Scientist: The binder covers a patch of strands, loops and helix on a bacterial glycine cleavage system H protein, a surface rich in glutamates with hydrophobic side chains among them. The target sequence is MSVPTDLLYSKDHEWVKKEADGKVRIGITEFAQKELGDIVFVELPEVGAELSAGDSFGSVESVKTVSELYAPVNGVVSEINDELEDSPEFVNESPYEKAWMIELESVDESAFEQLLDAAAYEKLIG

The starting nanobody, numbered sequentially along its chain, is DVQLVESGGGLVQPGGSLRLSCAASESISGISGLAWYRQGPGEQRELVAVIHSSGRTVYADSVKGRFTISRDNAKNMVYLLMSNLRPEDTAVYYCNRGYFAPWGQGTQVTVSS

This is the structural model for those sequences.
Amino acid sequence: MSVPTDLLYSKDHEWVKKEADGKVRIGITEFAQKELGDIVFVELPEVGAELSAGDSFGSVESVKTVSELYAPVNGVVSEINDELEDSPEFVNESPYEKAWMIELESVDESAFEQLLDAAAYEKLIG
Amino acid sequence: DVQLVESGGGLVQPGGSLRLSCAASESISGISGLAWYRQGPGEQRELVAVIHSSGRTVYADSVKGRFTISRDNAKNMVYLLMSNLRPEDTAVYYCNRGYFAPWGQGTQVTVSS
Repeated sequence: MSVPTDLLYSKDHEWVKKEADGKVRIGITEFAQKELGDIVFVELPEVGAELSAGDSFGSVESVKTVSELYAPVNGVVSEINDELEDSPEFVNESPYEKAWMIELESVDESAFEQLLDAAAYEKLIG
Repeated sequence: DVQLVESGGGLVQPGGSLRLSCAASESISGISGLAWYRQGPGEQRELVAVIHSSGRTVYADSVKGRFTISRDNAKNMVYLLMSNLRPEDTAVYYCNRGYFAPWGQGTQVTVSS
């Protein structure tokens, strides 16, 4: 499974997709879900939560571990993916499409300069 | 970086109780999920209990009904109350906030007569 070239990445294995109107969508990478195993629960923040880069925005739980989720950029949560409550397995099955986790608005565009492109992220995960 | 330090382990007899503590170096109020794990001799580390910021708790089948995880955000502490201990509970116990986060030294629990 290759690393999508149209996304940006954090060192904590979150991806960032730029959307219209300066919004972004956030989820975890194929590498991360593979390392965590079968996801059985996802905890997400409330809409309206204000996040700084590096803040926890939630967690994912598999049968063998739990992992904190970190905001790769600043912003205010404008939407959450409610489908992950009933279908946490989307994190394993479709990490880049069905399993987006939060949408942020009011993102400082300078935050993208700190993120990794696909090539840099691919080097990170080896 | 939040550091988590485990303590409270020791030697207990079968049927005994212990309370493990996990002290955080920074506030845990913003941390969504915290968990205890254990690793027995020659075994892989296994998840024991999870507590989420929502209050949701999850337990491994092997400890359900005997162990209770709790968190005290004001004290930056996570606890594992272990009751009715058995020899198979012998392990080093770790608390952690994420699969990719560094592991602490853990605290040894030994259940033996």

How do they meet?

Colleague: Every structure and outcome here is a computed prediction, with no assay behind it. CDR1 and CDR2 lie against target strands bearing Phe41, Glu43, Ser59, Glu61 and Glu68. CDR3 reaches the target's helical Glu35 and Leu36, while framework Tyr37 and Leu47 meet the target loop around Thr65.

Scientist: With that design as the incumbent, what does Arg56Phe in CDR2 do?

Colleague: It is predicted to be harmful. Arginine lies against the target's Phe41 and forms a salt bridge with Glu61. Phenylalanine cannot supply the charge, and it finds no lasting contact, even with the aromatic Phe41. We keep arginine.

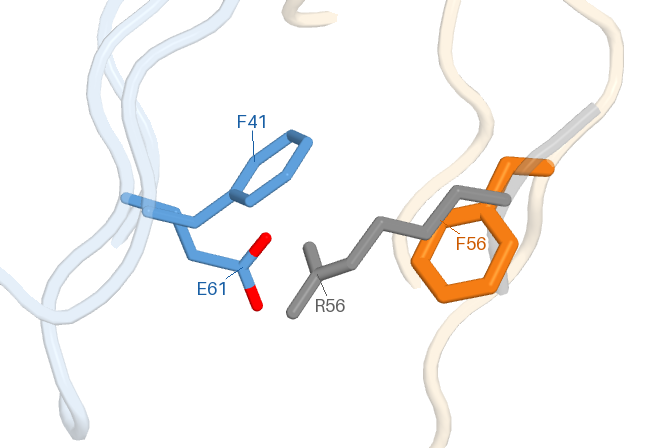
Arg56Phe near the target's Phe41 and Glu61, with the old side chain gray, the new one orange and target residues blue. Only one of the repeated predictions is pictured each time, with dashes for its possible hydrogen bonds; the text goes by what most predictions agree on, which may be fewer bonds.

Scientist: And Ile31Leu in CDR1?

Colleague: That candidate ranks higher and becomes the incumbent. Isoleucine only grazes the target's Ser56 and Glu68, whereas leucine rests against Glu68. Moving the branch away from the backbone probably lets it fit along the glutamate's hydrocarbon stem, although binder Val58 and Arg97 give up some packing.

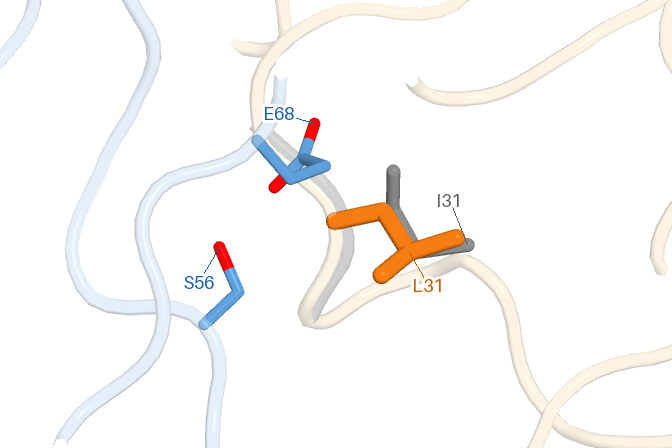
Ile31Leu beside the target's Ser56 and Glu68.

Scientist: What about Arg56His in CDR2?

Colleague: It is expected to reduce affinity, so arginine stays. Histidine keeps the contact with the target's Phe41 but loses the salt bridge to Glu61. Shorter and mostly uncharged, it suggests that touching the ring is not enough without a positive charge reaching the glutamate.

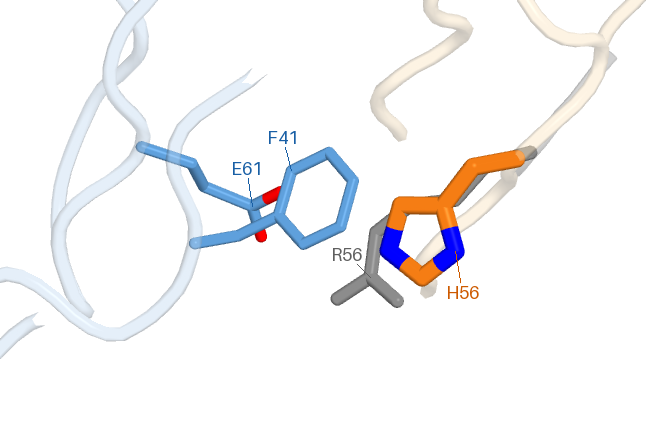
Arg56His with the target's Phe41 and Glu61.

Scientist: How does Leu31Asn fare in CDR1?

Colleague: It ranks far lower, and leucine is retained. Asparagine leaves the target's Glu68 and merely brushes Ser56. Next door, binder Ser32 gains a hydrogen bond to Glu68 but loses those to Glu43 and the Ser59 backbone. Leucine's nonpolar bulk may help seat the whole loop.

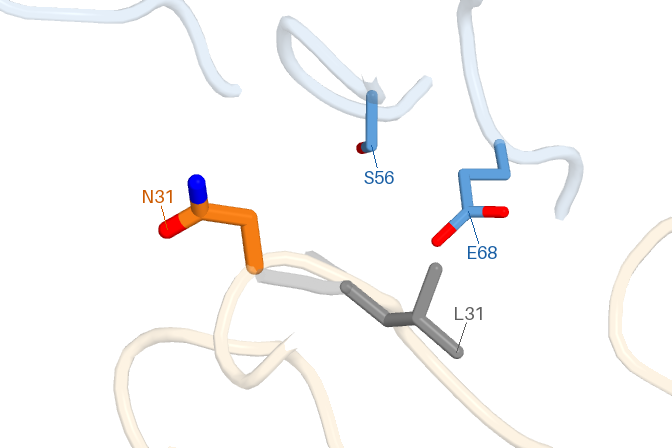
Leu31Asn alongside the target's Ser56 and Glu68.

Scientist: What happens with Val58Ser in CDR2?

Colleague: The mutation is computed to be favorable and is carried forward. In the incumbent, valine hardly reaches the target's Glu61. Serine donates a hydrogen bond to it, and binder Val50 now settles against that glutamate too. A small hydroxyl seems a better neighbor for the carboxylate than methyl groups.

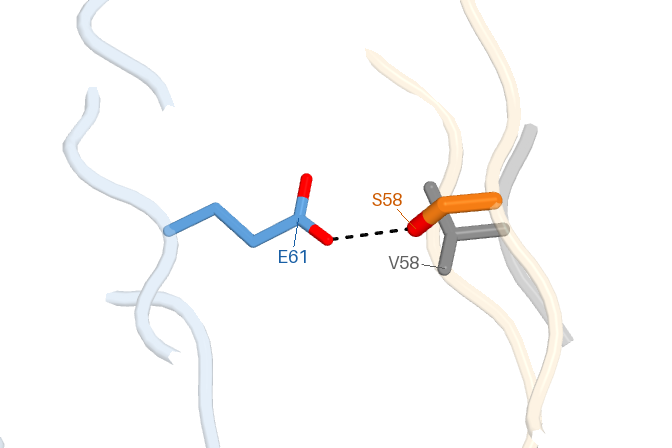
Val58Ser next to the target's Glu61.

Scientist: Suppose Arg56Ser in CDR2 comes together with Phe100Lys in CDR3.

Colleague: The pair is predicted to be harmful, and neither is kept. Serine gives up the salt bridge to the target's Glu61 and scarcely meets Phe41. Phenylalanine nestles among the target's His13, Ala32, Glu35 and Leu36, while lysine offers only a hydrogen bond to His13. Either loss could matter, and this candidate cannot separate them.

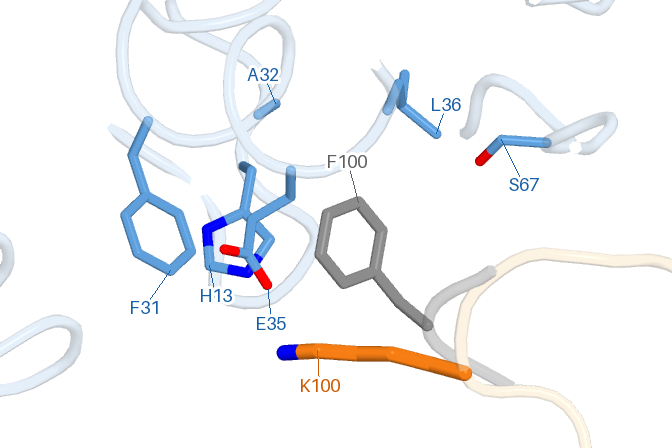
Phe100Lys among the target's His13, Phe31, Ala32, Glu35 and Leu36.

Scientist: Where does Tyr99Arg in CDR3 rank?

Colleague: Far lower, so tyrosine remains. It hydrogen-bonds to the target's Glu35, lies against Leu36 and Thr65, and pairs backbone to backbone with Val66. Arginine keeps the packing and makes a salt bridge with Glu35, but it loses the backbone pairing and brings positive charge near the target's Lys64. CDR1 also sheds hydrogen bonds. Together these probably outweigh the new bridge, even on an acidic target.

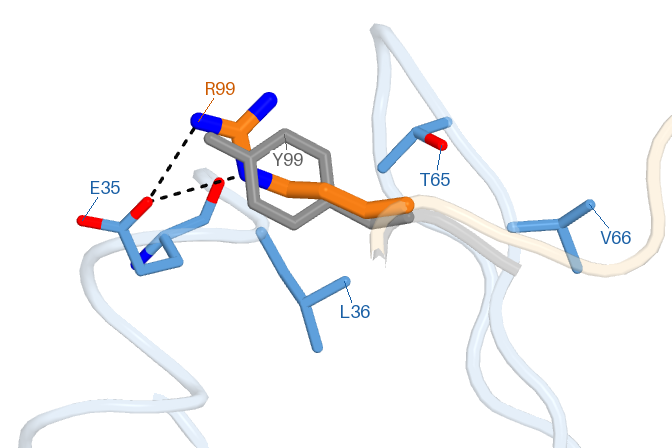
Tyr99Arg with the target's Glu35, Leu36, Thr65 and Val66.

Scientist: How about Ser32Thr in CDR1?

Colleague: It is expected to reduce affinity sharply, and we keep serine. Serine fits against the target's Gly58 and Ser59 and hydrogen-bonds to Glu43 and Ser59. Threonine bonds instead to Glu68 and the Gly58 backbone, while binder Ser53 and Ser54 lose bonds to Glu43. The extra methyl apparently leaves no room for the original arrangement.

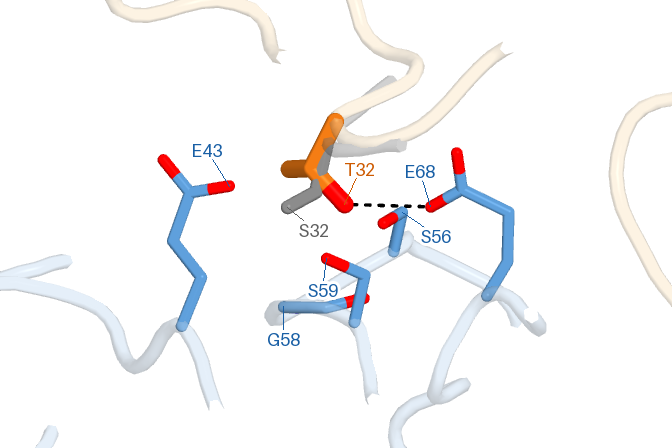
Ser32Thr amid the target's Glu43, Gly58, Ser59 and Glu68.

Scientist: And Ser32Asp at the same position?

Colleague: That is computed to be strongly unfavorable, leaving the incumbent unchanged. Aspartate keeps a hydrogen bond to the target's Ser59 but loses the one to Glu43, and binder Gly33 lets go of Glu68. A carboxylate cannot ordinarily donate a hydrogen bond as serine does, and the nearby glutamates probably repel it.

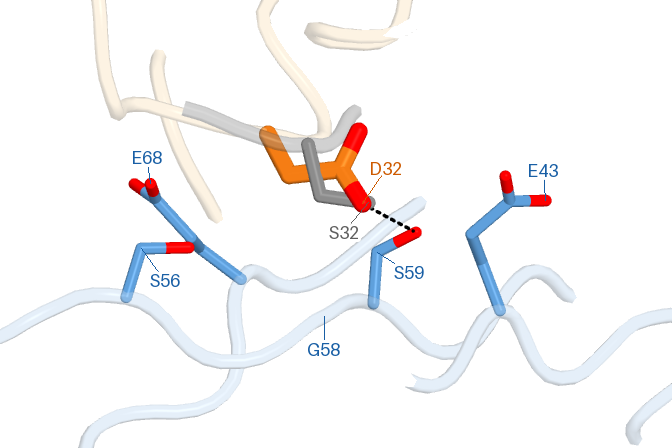
Ser32Asp near the target's Glu43, Gly58, Ser59 and Glu68.

Scientist: What does Gly33Leu do in CDR1?

Colleague: The candidate ranks much lower, so glycine stays. Leucine preserves glycine's backbone bond to the target's Glu68 and adds contact with Val66. However, binder Ser32 loses its hydrogen bonds to Glu43 and Ser59. The added bulk seems to push that neighbor out of place.

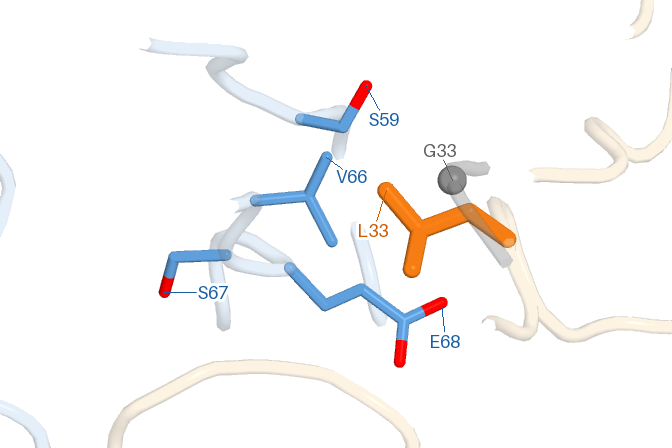
Gly33Leu beside the target's Ser59, Val66, Ser67 and Glu68.

Scientist: Take Ser32Ile in CDR1 with Val50Asn in CDR2.

Colleague: Together they are predicted to be very harmful, and both are dropped. Isoleucine touches the target's Ser56 and Gly58 but has no hydroxyl for Glu43 or Ser59. Asparagine retains valine's contact with the target's Val66 and hydrogen-bonds to Glu61, while binder His52 and Ser53 lose bonds to Glu61 and Glu43, respectively. The result fits the earlier Ser32 replacements, but asparagine's share is unknown.

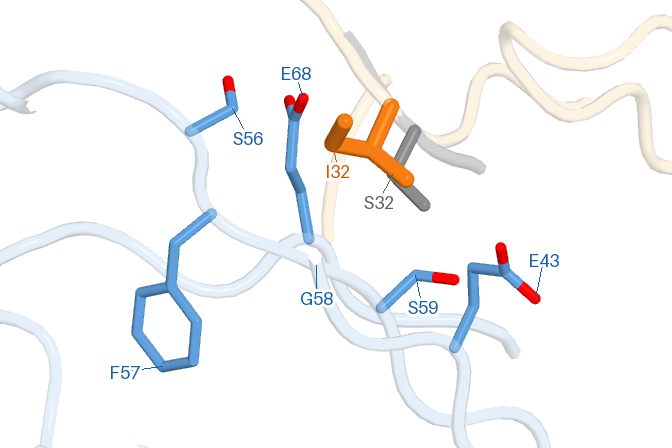
Ser32Ile with the target's Glu43, Ser56, Gly58, Ser59 and Glu68.

Scientist: What comes of Phe100Tyr in CDR3?

Colleague: It is predicted to be harmless but no improvement, so the incumbent stands. Tyrosine keeps contact with the target's His13 and loses phenylalanine's contacts with Ala32, Glu35 and Leu36. The contacts do not explain why that costs so little.

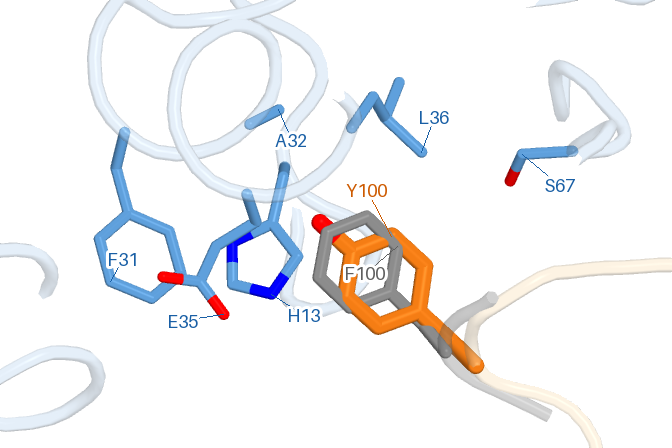
Phe100Tyr facing the target's His13, Ala32, Glu35 and Leu36.

Scientist: And Ser54Lys in CDR2 combined with Phe100Trp in CDR3?

Colleague: This pair is expected to enhance affinity, and both join the incumbent. Lysine loses serine's side-chain bond to the target's Glu43 but keeps the backbone bond and lies along that residue. It also reaches the Leu44 backbone and forms a salt bridge with Glu46. Tryptophan meets the target's His13, Ala32, Glu35 and Leu36, as phenylalanine does, with a broader ring. The charge, the ring or both could be responsible.

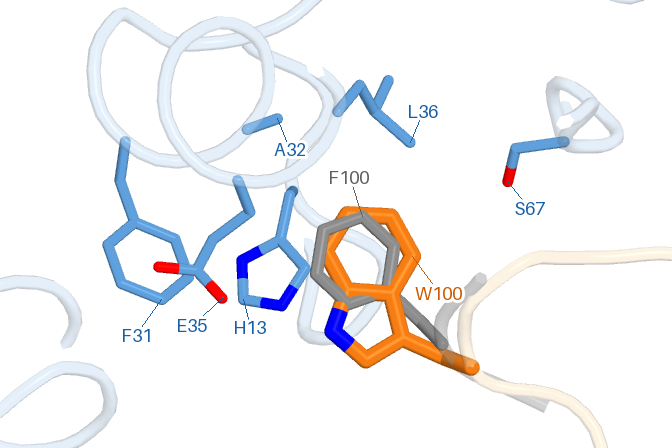
Phe100Trp among the target's His13, Phe31, Ala32, Glu35 and Leu36.

Scientist: How does His52Val in CDR2 compare?

Colleague: It ranks about level with the incumbent, which keeps histidine. Valine still sits against the target's Phe41 and Glu43 but cannot make histidine's hydrogen bonds to Ser59 and Glu61. Those bonds may add little overall, perhaps because they only repay the cost of shedding water.

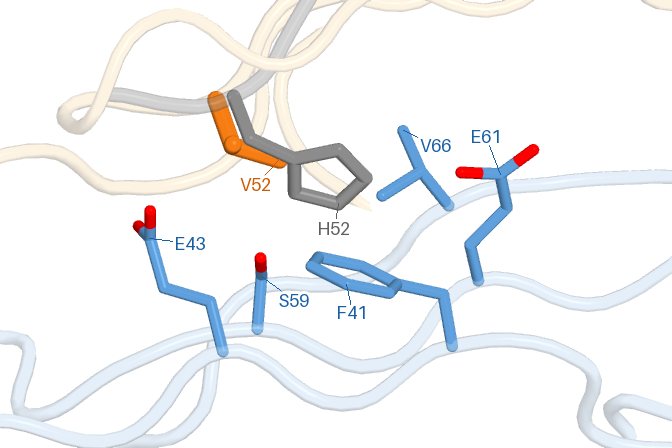
His52Val near the target's Phe41, Glu43, Ser59 and Glu61.

Scientist: What about Gly30His in CDR1?

Colleague: The mutation is computed to be neutral and is not adopted. Glycine and histidine alike only skim the target's Ser56. The position appears to lie at the rim, where a larger side chain finds little to hold or collide with.

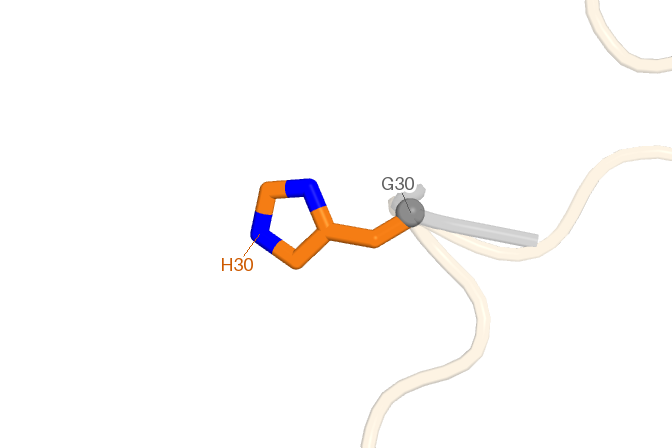
Gly30His, with no target residue close enough to be drawn.

Scientist: And Leu34Pro in CDR1 with Ser53Thr in CDR2?

Colleague: That candidate ranks lower, so neither is carried forward. Threonine preserves serine's hydrogen bonds to the target's Glu43. Proline loses leucine's faint contact with Val66, and binder Gly33 loses its backbone bond to Glu68, though binder Arg97 gains a salt bridge there. Proline's rigid ring may distort the neighboring backbone, but neither mutation is tested alone.

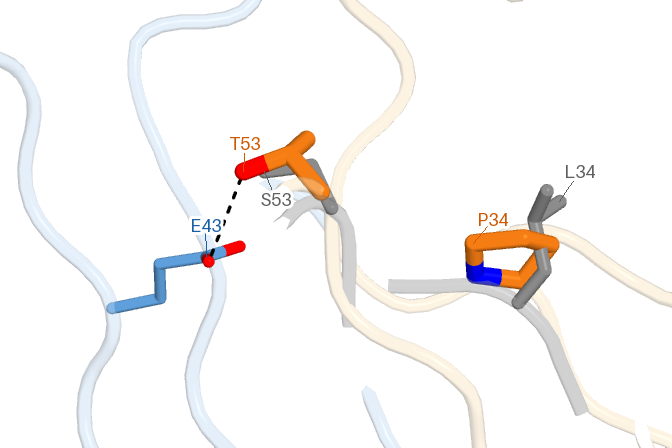
Ser53Thr and Leu34Pro, with the target's Glu43.

Scientist: Which design comes out best overall?

Colleague: The one carrying Ile31Leu, Ser54Lys, Val58Ser and Phe100Trp. It ranks far higher than the start and has a confidently predicted interface, though whether it really binds is unknown. Its sequence is DVQLVESGGGLVQPGGSLRLSCAASESISGLSGLAWYRQGPGEQRELVAVIHSKGRTSYADSVKGRFTISRDNAKNMVYLLMSNLRPEDTAVYYCNRGYWAPWGQGTQVTVSS

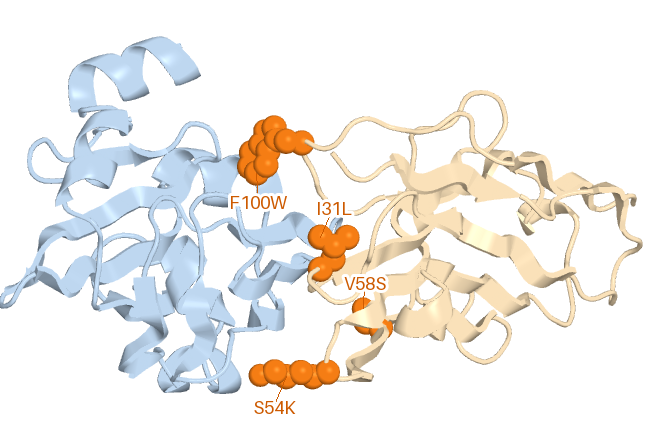
The whole final complex, with the target pale blue, the binder pale orange and side chains that differ from the start as orange spheres.

Scientist: So what does this target want from a binder?

Colleague: The predictions favor a close-fitting CDR1, with leucine at 31 against the target's Glu68, serine at 32 bonding to Glu43 and Ser59, and glycine at 33. In CDR2 they favor arginine at 56 and serine at 58, both engaging the target's Glu61. Position 52 accepts histidine or valine against the target's Phe41.

In CDR3 they favor tyrosine at 99, beside the target's Glu35 and Leu36 and paired with the Val66 backbone, and an aromatic ring at 100 near His13. Tryptophan there and lysine at 54, reaching the target's Glu46, are supported only as a pair. Framework Tyr37 and Leu47 and CDR3 Arg97 also contact the target, but are never varied.

The predictions argue against asparagine at binder position 31, added bulk at 32 or 33, negative charge at 32, and removing the positive charge at 56. They also disfavor arginine at 99, near the target's Lys64. On this acidic surface, positive charge seems useful where it reaches a glutamate without meeting a like charge or disturbing the backbone hydrogen bonds.